# Tuning a minibinder against a DUF551 protein

The target is a DUF551 domain-containing protein from Enterobacterales: MSEWIKCSERMPELKQEVLCVNEWGDYEAALYDVGYIPGPPFFATSAGEFHPTHWMPLPEPPEENQG

The starting design is a 91-residue minibinder: MSERERKLEALRIYIEELKELAEAIMEAEAKGESTEDLKEDAIRAWKMAIDLLAEFVPGVKKYRDYPVHLLSGSPIMSHYQFLKDILEAIQ

Predicted structure:
Amino acid sequence: MSEWIKCSERMPELKQEVLCVNEWGDYEAALYDVGYIPGPPFFATSAGEFHPTHWMPLPEPPEENQG
Amino acid sequence: MSERERKLEALRIYIEELKELAEAIMEAEAKGESTEDLKEDAIRAWKMAIDLLAEFVPGVKKYRDYPVHLLSGSPIMSHYQFLKDILEAIQ
């Protein structure tokens, strides 16, 4: 069973890809990163910033050249 | 059965198919046999699974075009584990 980490308890490391969920039950795959403008890290998606309550590490995507 | 449950069931089927294909590819590789048809089936199953999963986790769409058919069986098993772990987390 996977365990959700509360954003209030611990945030991901920079550049970490995560599975996350907000208070409405919406799930997203996001990158935890800093923006171009100075400020705290945020959960970046193709649709913009996501504001989750919980996250977990996204499994590492397999490498394309493992033959 | 709800539409959500039906989609999750279909997703499980494709994820399991990917596992079976990875196993078959590893067996064929060990015997020196052709894997081309199996790998074509594997990328098809991957894309179907990603399309279904993206209805629940939109951000996984970025993985849809990952070239699964260029992989040997062991990395394809990792693709299976990736999908399985996400499915378990959202249930």

The target site has two adjoining parts. Its strands present Leu19, Tyr27, Ala29 and Met56 alongside the acidic Glu17 and Glu28, and a tail rich in proline and glutamate runs from Leu58 onward. The binder meets them mainly with helices 3 and 4 and the loops flanking helix 3.

All structures here are computed, and every effect on binding is a judgment drawn from a prediction of the interface, not a measurement. Each candidate makes one edit to the running best, which is initially the starting design.

## Helix 2 and the end of helix 4

The first candidate, E36R, leaves computed binding about level. This helix 2 position has no lasting target contact as either glutamate or arginine, so the reversed charge probably has little to act on. Glu36 stays.

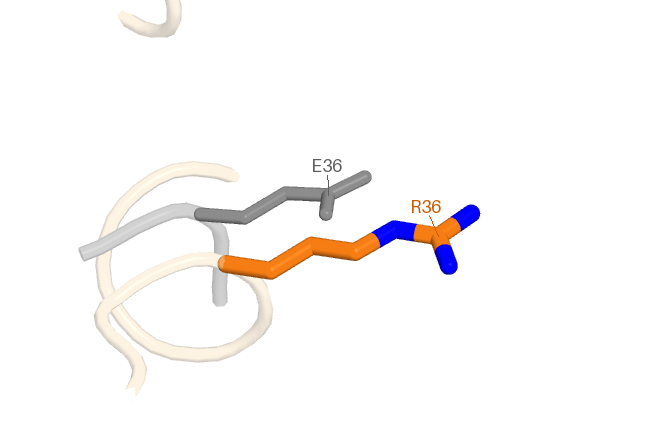
E36R, with the old side chain gray and the new one orange; target residues, blue in other close-ups, are too distant to be drawn. Dashes in these pictures mark polar contacts in a single prediction; the text follows the consensus of the predictions, so the two can differ.

With I86H, the modelled interaction gets much weaker. Ile86, on binder helix 4, rests against target Leu58, whereas the histidine variant cannot be placed reliably on the target. A polar ring plausibly suits this nonpolar patch poorly, and the edit is dropped.

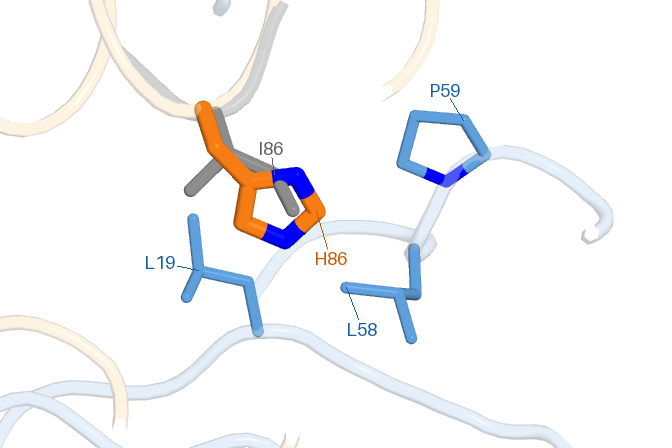
I86H laid onto the earlier design's pose, with target Leu19, Leu58 and Pro59.

One helical turn along, A89M is predicted to be tolerated, with no real gain. Alanine touches target Met56, and the longer methionine also reaches Leu19 and Pro59. Binder Phe82 picks up contacts with the tail, but others disappear, including that of binder Ile86 with target Leu58. These changes may cancel out, and Ala89 is kept.

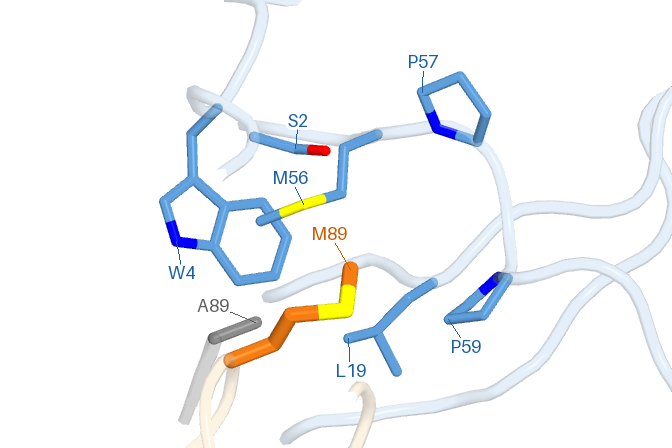
A89M among target Ser2, Trp4, Leu19, Met56, Pro57 and Pro59.

## Helix 3 and its surroundings

P58F brings a large predicted loss. Pro58 opens binder helix 3 and lies against target Glu28; with phenylalanine, the binding arrangement becomes uncertain. Proline restricts the backbone and often suits the start of a helix, so it may position its neighbours in a way phenylalanine cannot. It stays.

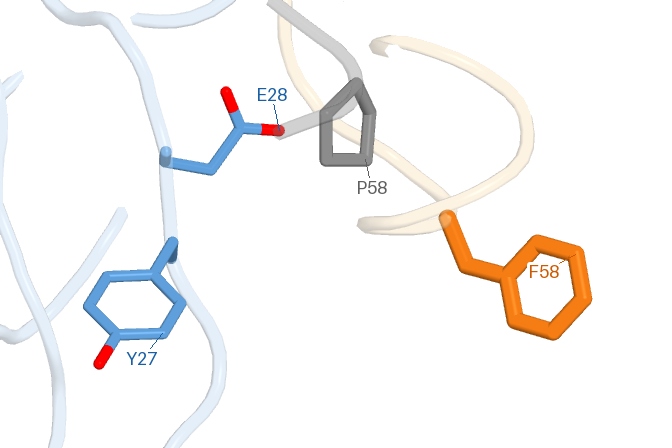
P58F laid onto the earlier design's pose, beside target Tyr27 and Glu28.

Computed binding goes up with L70F, which becomes the running best. Neither leucine nor phenylalanine makes a consistent target contact from this spot in the loop between helices 3 and 4. The ring might help settle the loop, but the contacts do not explain the gain.

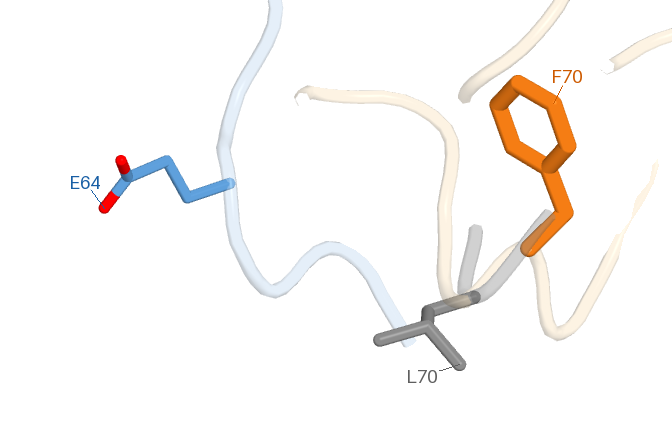
L70F, with target Glu64.

I43L, in helix 2, is predicted to be advantageous and is carried forward with L70F. Again, neither side chain steadily engages the target. Leucine generally favors helices more than the beta-branched isoleucine does, so an effect on the binder's own fold is possible.

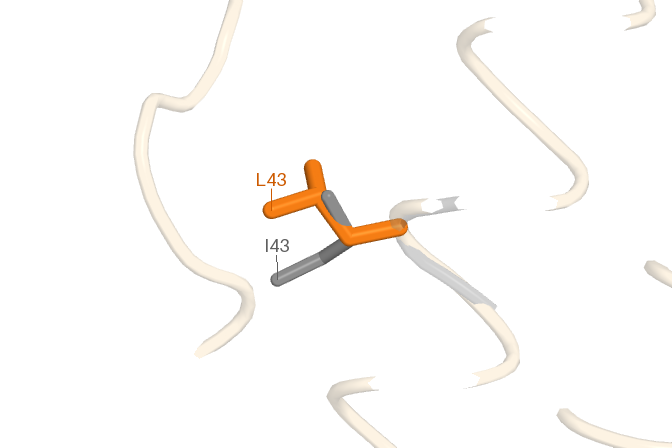
I43L, with no target residue near enough to draw.

F56L makes no appreciable difference to the modelled interaction. At this helix 2 position, both the aromatic ring and the smaller leucine only graze target Tyr27, which suggests that the interface asks little of the ring. The running best keeps Phe56.

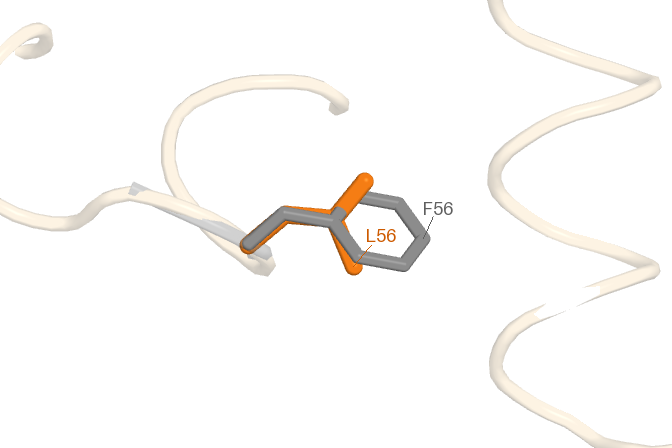
F56L, with no target residue within drawing distance.

Y63H sends computed binding sharply down. From binder helix 3, Tyr63 spans both parts of the site, hydrogen bonding to target Glu17 while lying against Leu58, Pro61 and Pro62. Of these, histidine retains only Pro61, and binder Ile86 also loses target Leu19. The shorter side chain apparently lacks the reach and surface to do both jobs, so tyrosine remains.

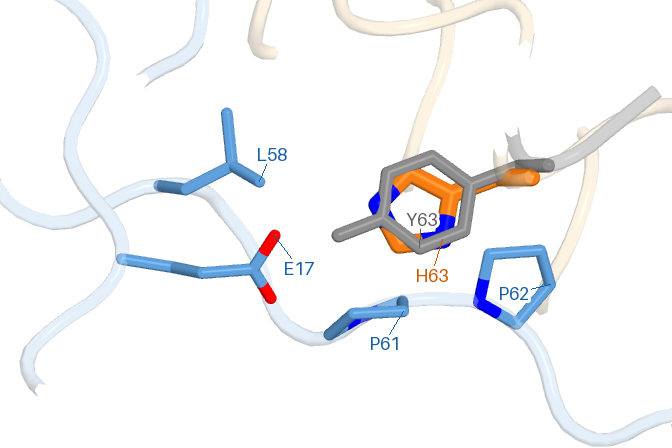
Y63H, with target Glu17, Leu58, Pro61 and Pro62.

## The patch around target Leu19, Leu58 and Pro59

I86H, now made alongside L70F and I43L, is again predicted to be severely damaging and is discarded. In the running best, Ile86 sits against target Leu19 and Pro59, while histidine yields no dependable placement. Getting the same result in both backgrounds suggests a mismatch at the position itself.

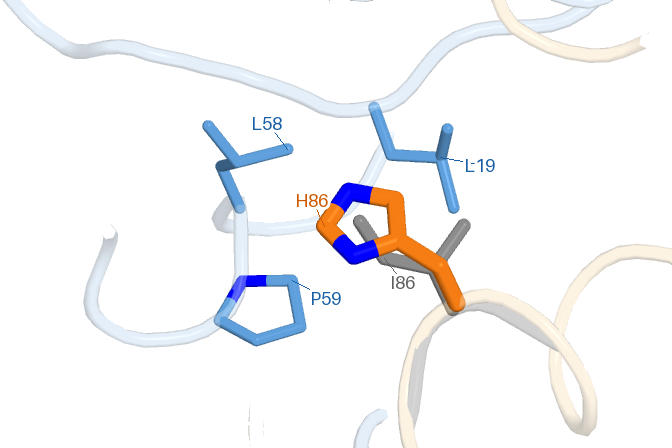
I86H superimposed on the running best's pose, with target Leu19, Leu58 and Pro59.

The next candidate, I86Y, also gives a large predicted loss. Tyrosine still touches target Leu19 and Pro59, and new contacts appear along the tail. On the strands, however, binder Val57 loses target Ala29, binder Gly59 loses its backbone hydrogen bond to target Glu28, and binder Lys62 loses its salt bridge with target Glu17. Taken with histidine, this suggests that a rigid, partly polar ring fits less well than a compact aliphatic group. Ile86 is retained.

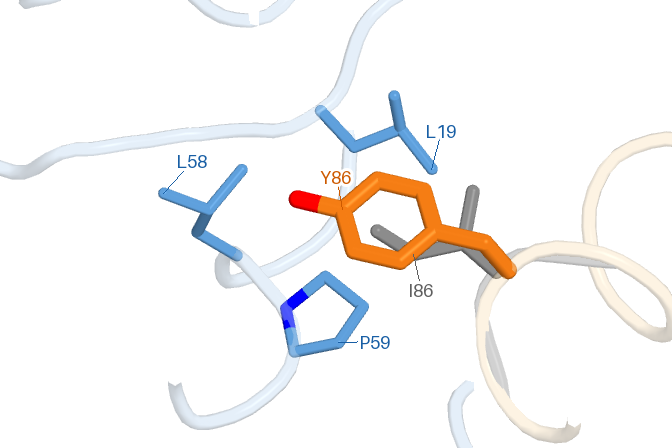
I86Y beside target Leu19, Leu58 and Pro59.

Next door on helix 4, D85T makes the modelled interaction far weaker and is set aside. Both aspartate and threonine touch target Pro59, but binder Ile86 trades that proline for target Leu58. Lost charge or added branching near the backbone could matter, though so modest a contact change hardly explains the size of the drop.

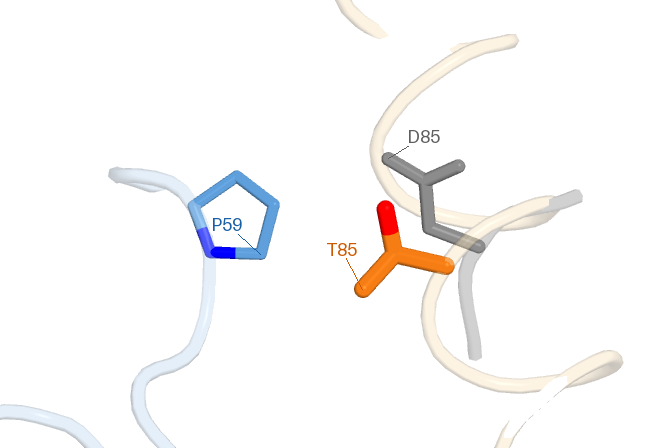
D85T next to target Pro59.

V60M, in helix 3, lowers computed binding. Valine just brushes target Ala29, whereas methionine reaches target Leu58. Meanwhile, binder Tyr63 and Ile86 lose target Leu58 and Leu19, respectively. The longer chain seems to win its contact at their expense, and Val60 stays.

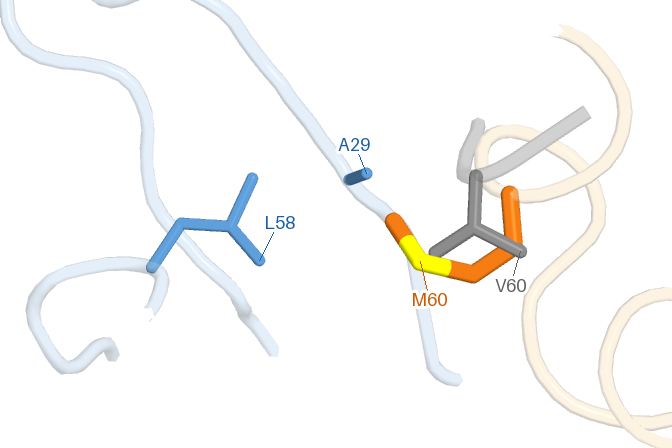
V60M, with target Ala29 and Leu58.

V57N is predicted to be highly damaging. From the loop before helix 3, Val57 nestles against target Leu19, Glu28 and Ala29; the asparagine variant has no trustworthy docked arrangement. The side chains are similar in size, so the likely problem is burying an amide without suitable hydrogen bond partners. Valine is kept.

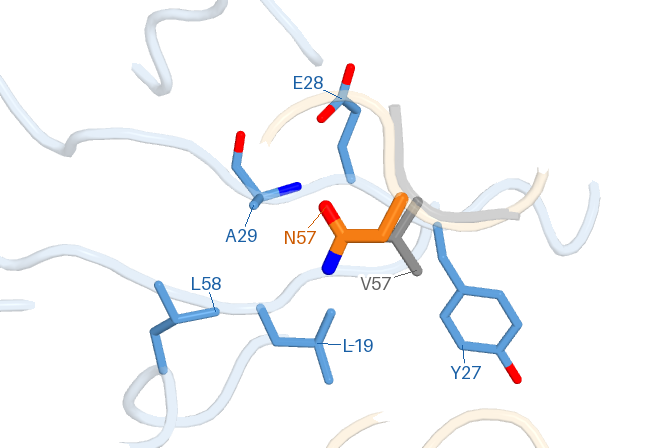
V57N laid onto the earlier design's pose, with target Leu19, Tyr27, Glu28, Ala29 and Leu58.

## Along the target's tail

With S78N, the modelled interaction gets stronger, and the edit joins L70F and I43L in the running best. Just before this edit, Ser78 on helix 4 has no persistent target contact. Asparagine extends far enough to skim target Glu60, Pro61 and Pro62. It may fill the edge of the interface better while staying exposed to water, though such light contact is thin evidence.

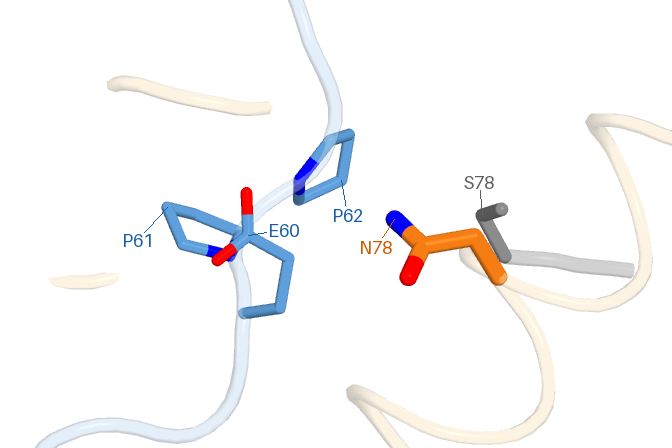
S78N alongside target Glu60, Pro61 and Pro62.

A large predicted loss follows from P75Q, which is not adopted. Pro75, at the start of binder helix 4, leans on target Gln66, and with glutamine the complex is no longer modelled with confidence. As at binder position 58, proline's hold on the backbone may matter as much as its contact.

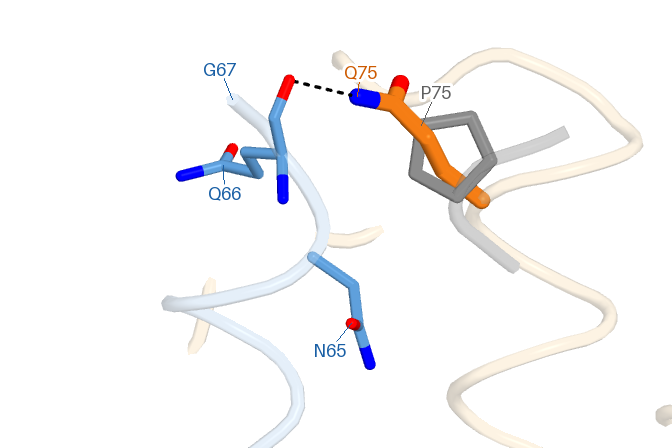
P75Q, with target Asn65, Gln66 and Gly67.

Y66Q drives computed binding steeply down. In the loop after helix 3, Tyr66 lies along target Pro62, Glu63 and Glu64, while glutamine holds no lasting contact. The binder shifts: its Trp46 and Tyr63 leave target Pro62, and its Pro67 leaves target Gln66. New contacts from binder Asn78 and Ile86 do not make up the difference. Aromatic rings pair well with proline, so Tyr66, which stays, probably helps align the tail.

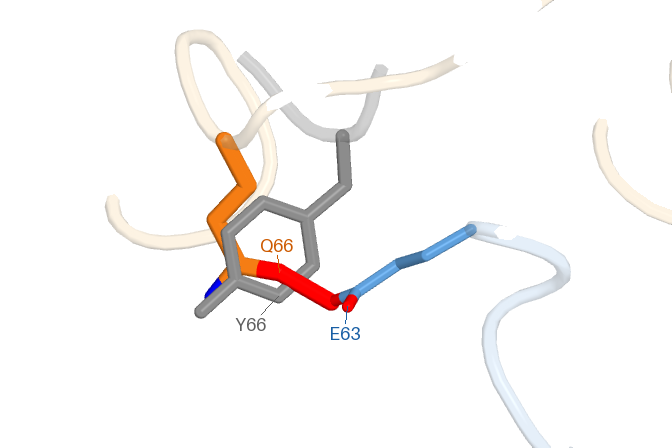
Y66Q, with the old binder laid onto the new pose and target Glu63 drawn.

In the same loop, S72D leaves the modelled interaction much weaker and is dropped. Serine lightly meets target Gln66, but aspartate has no stable partner. Binder Tyr63, Tyr66 and Pro67 lose target Pro62, Glu64 and Gln66, respectively. The added negative charge may repel the acidic tail or reshape the binder's loop.

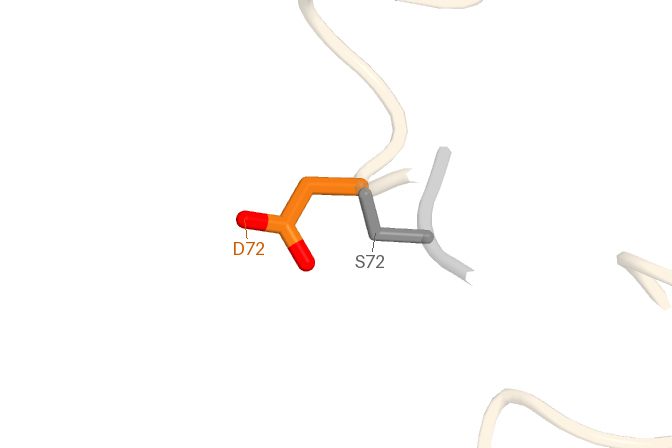
S72D, with no target residue close enough to show.

## What the target asks of a binder

The overall best design combines I43L, L70F and S78N, and its predicted binding is far stronger than that of the start: MSERERKLEALRIYIEELKELAEAIMEAEAKGESTEDLKEDALRAWKMAIDLLAEFVPGVKKYRDYPVHFLSGSPIMNHYQFLKDILEAIQ

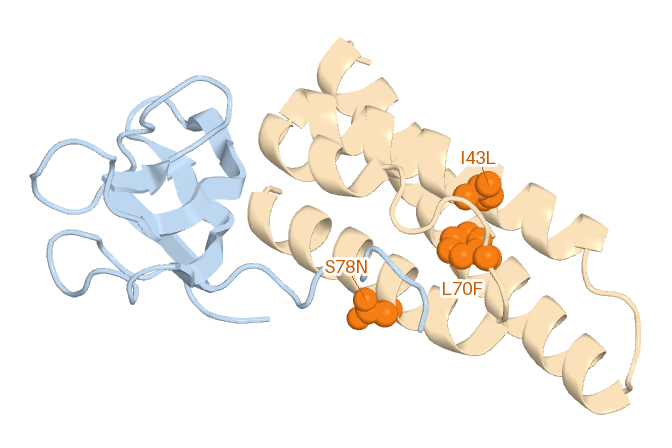
The whole final complex, with the target pale blue, the binder pale orange and the changed side chains Leu43, Phe70 and Asn78 as orange spheres.

The predictions favor compact aliphatic side chains at binder positions 57 and 86, covering the patch around target Leu19. Beside that patch, binder Gly59 offers a backbone hydrogen bond to target Glu28, and binder Lys62 pairs with target Glu17, although neither is tested by an edit.

For the proline-rich tail, they favor broad aromatic surfaces: binder Tyr63, which also hydrogen bonds to target Glu17, and binder Tyr66. The binder's untested Trp46, His79 and Phe82 add further rings around target Pro62. Pro58, Pro75 and Asp85 in the binder are each preferred to the one replacement tried.

The predictions argue against histidine or tyrosine at binder position 86, a polar amide at 57 or 66, a smaller ring at 63, a long methionine at 60 and aspartate at 72. The computed gains come from outside the main contacts, with leucine at 43, phenylalanine at 70 and asparagine at the rim position 78.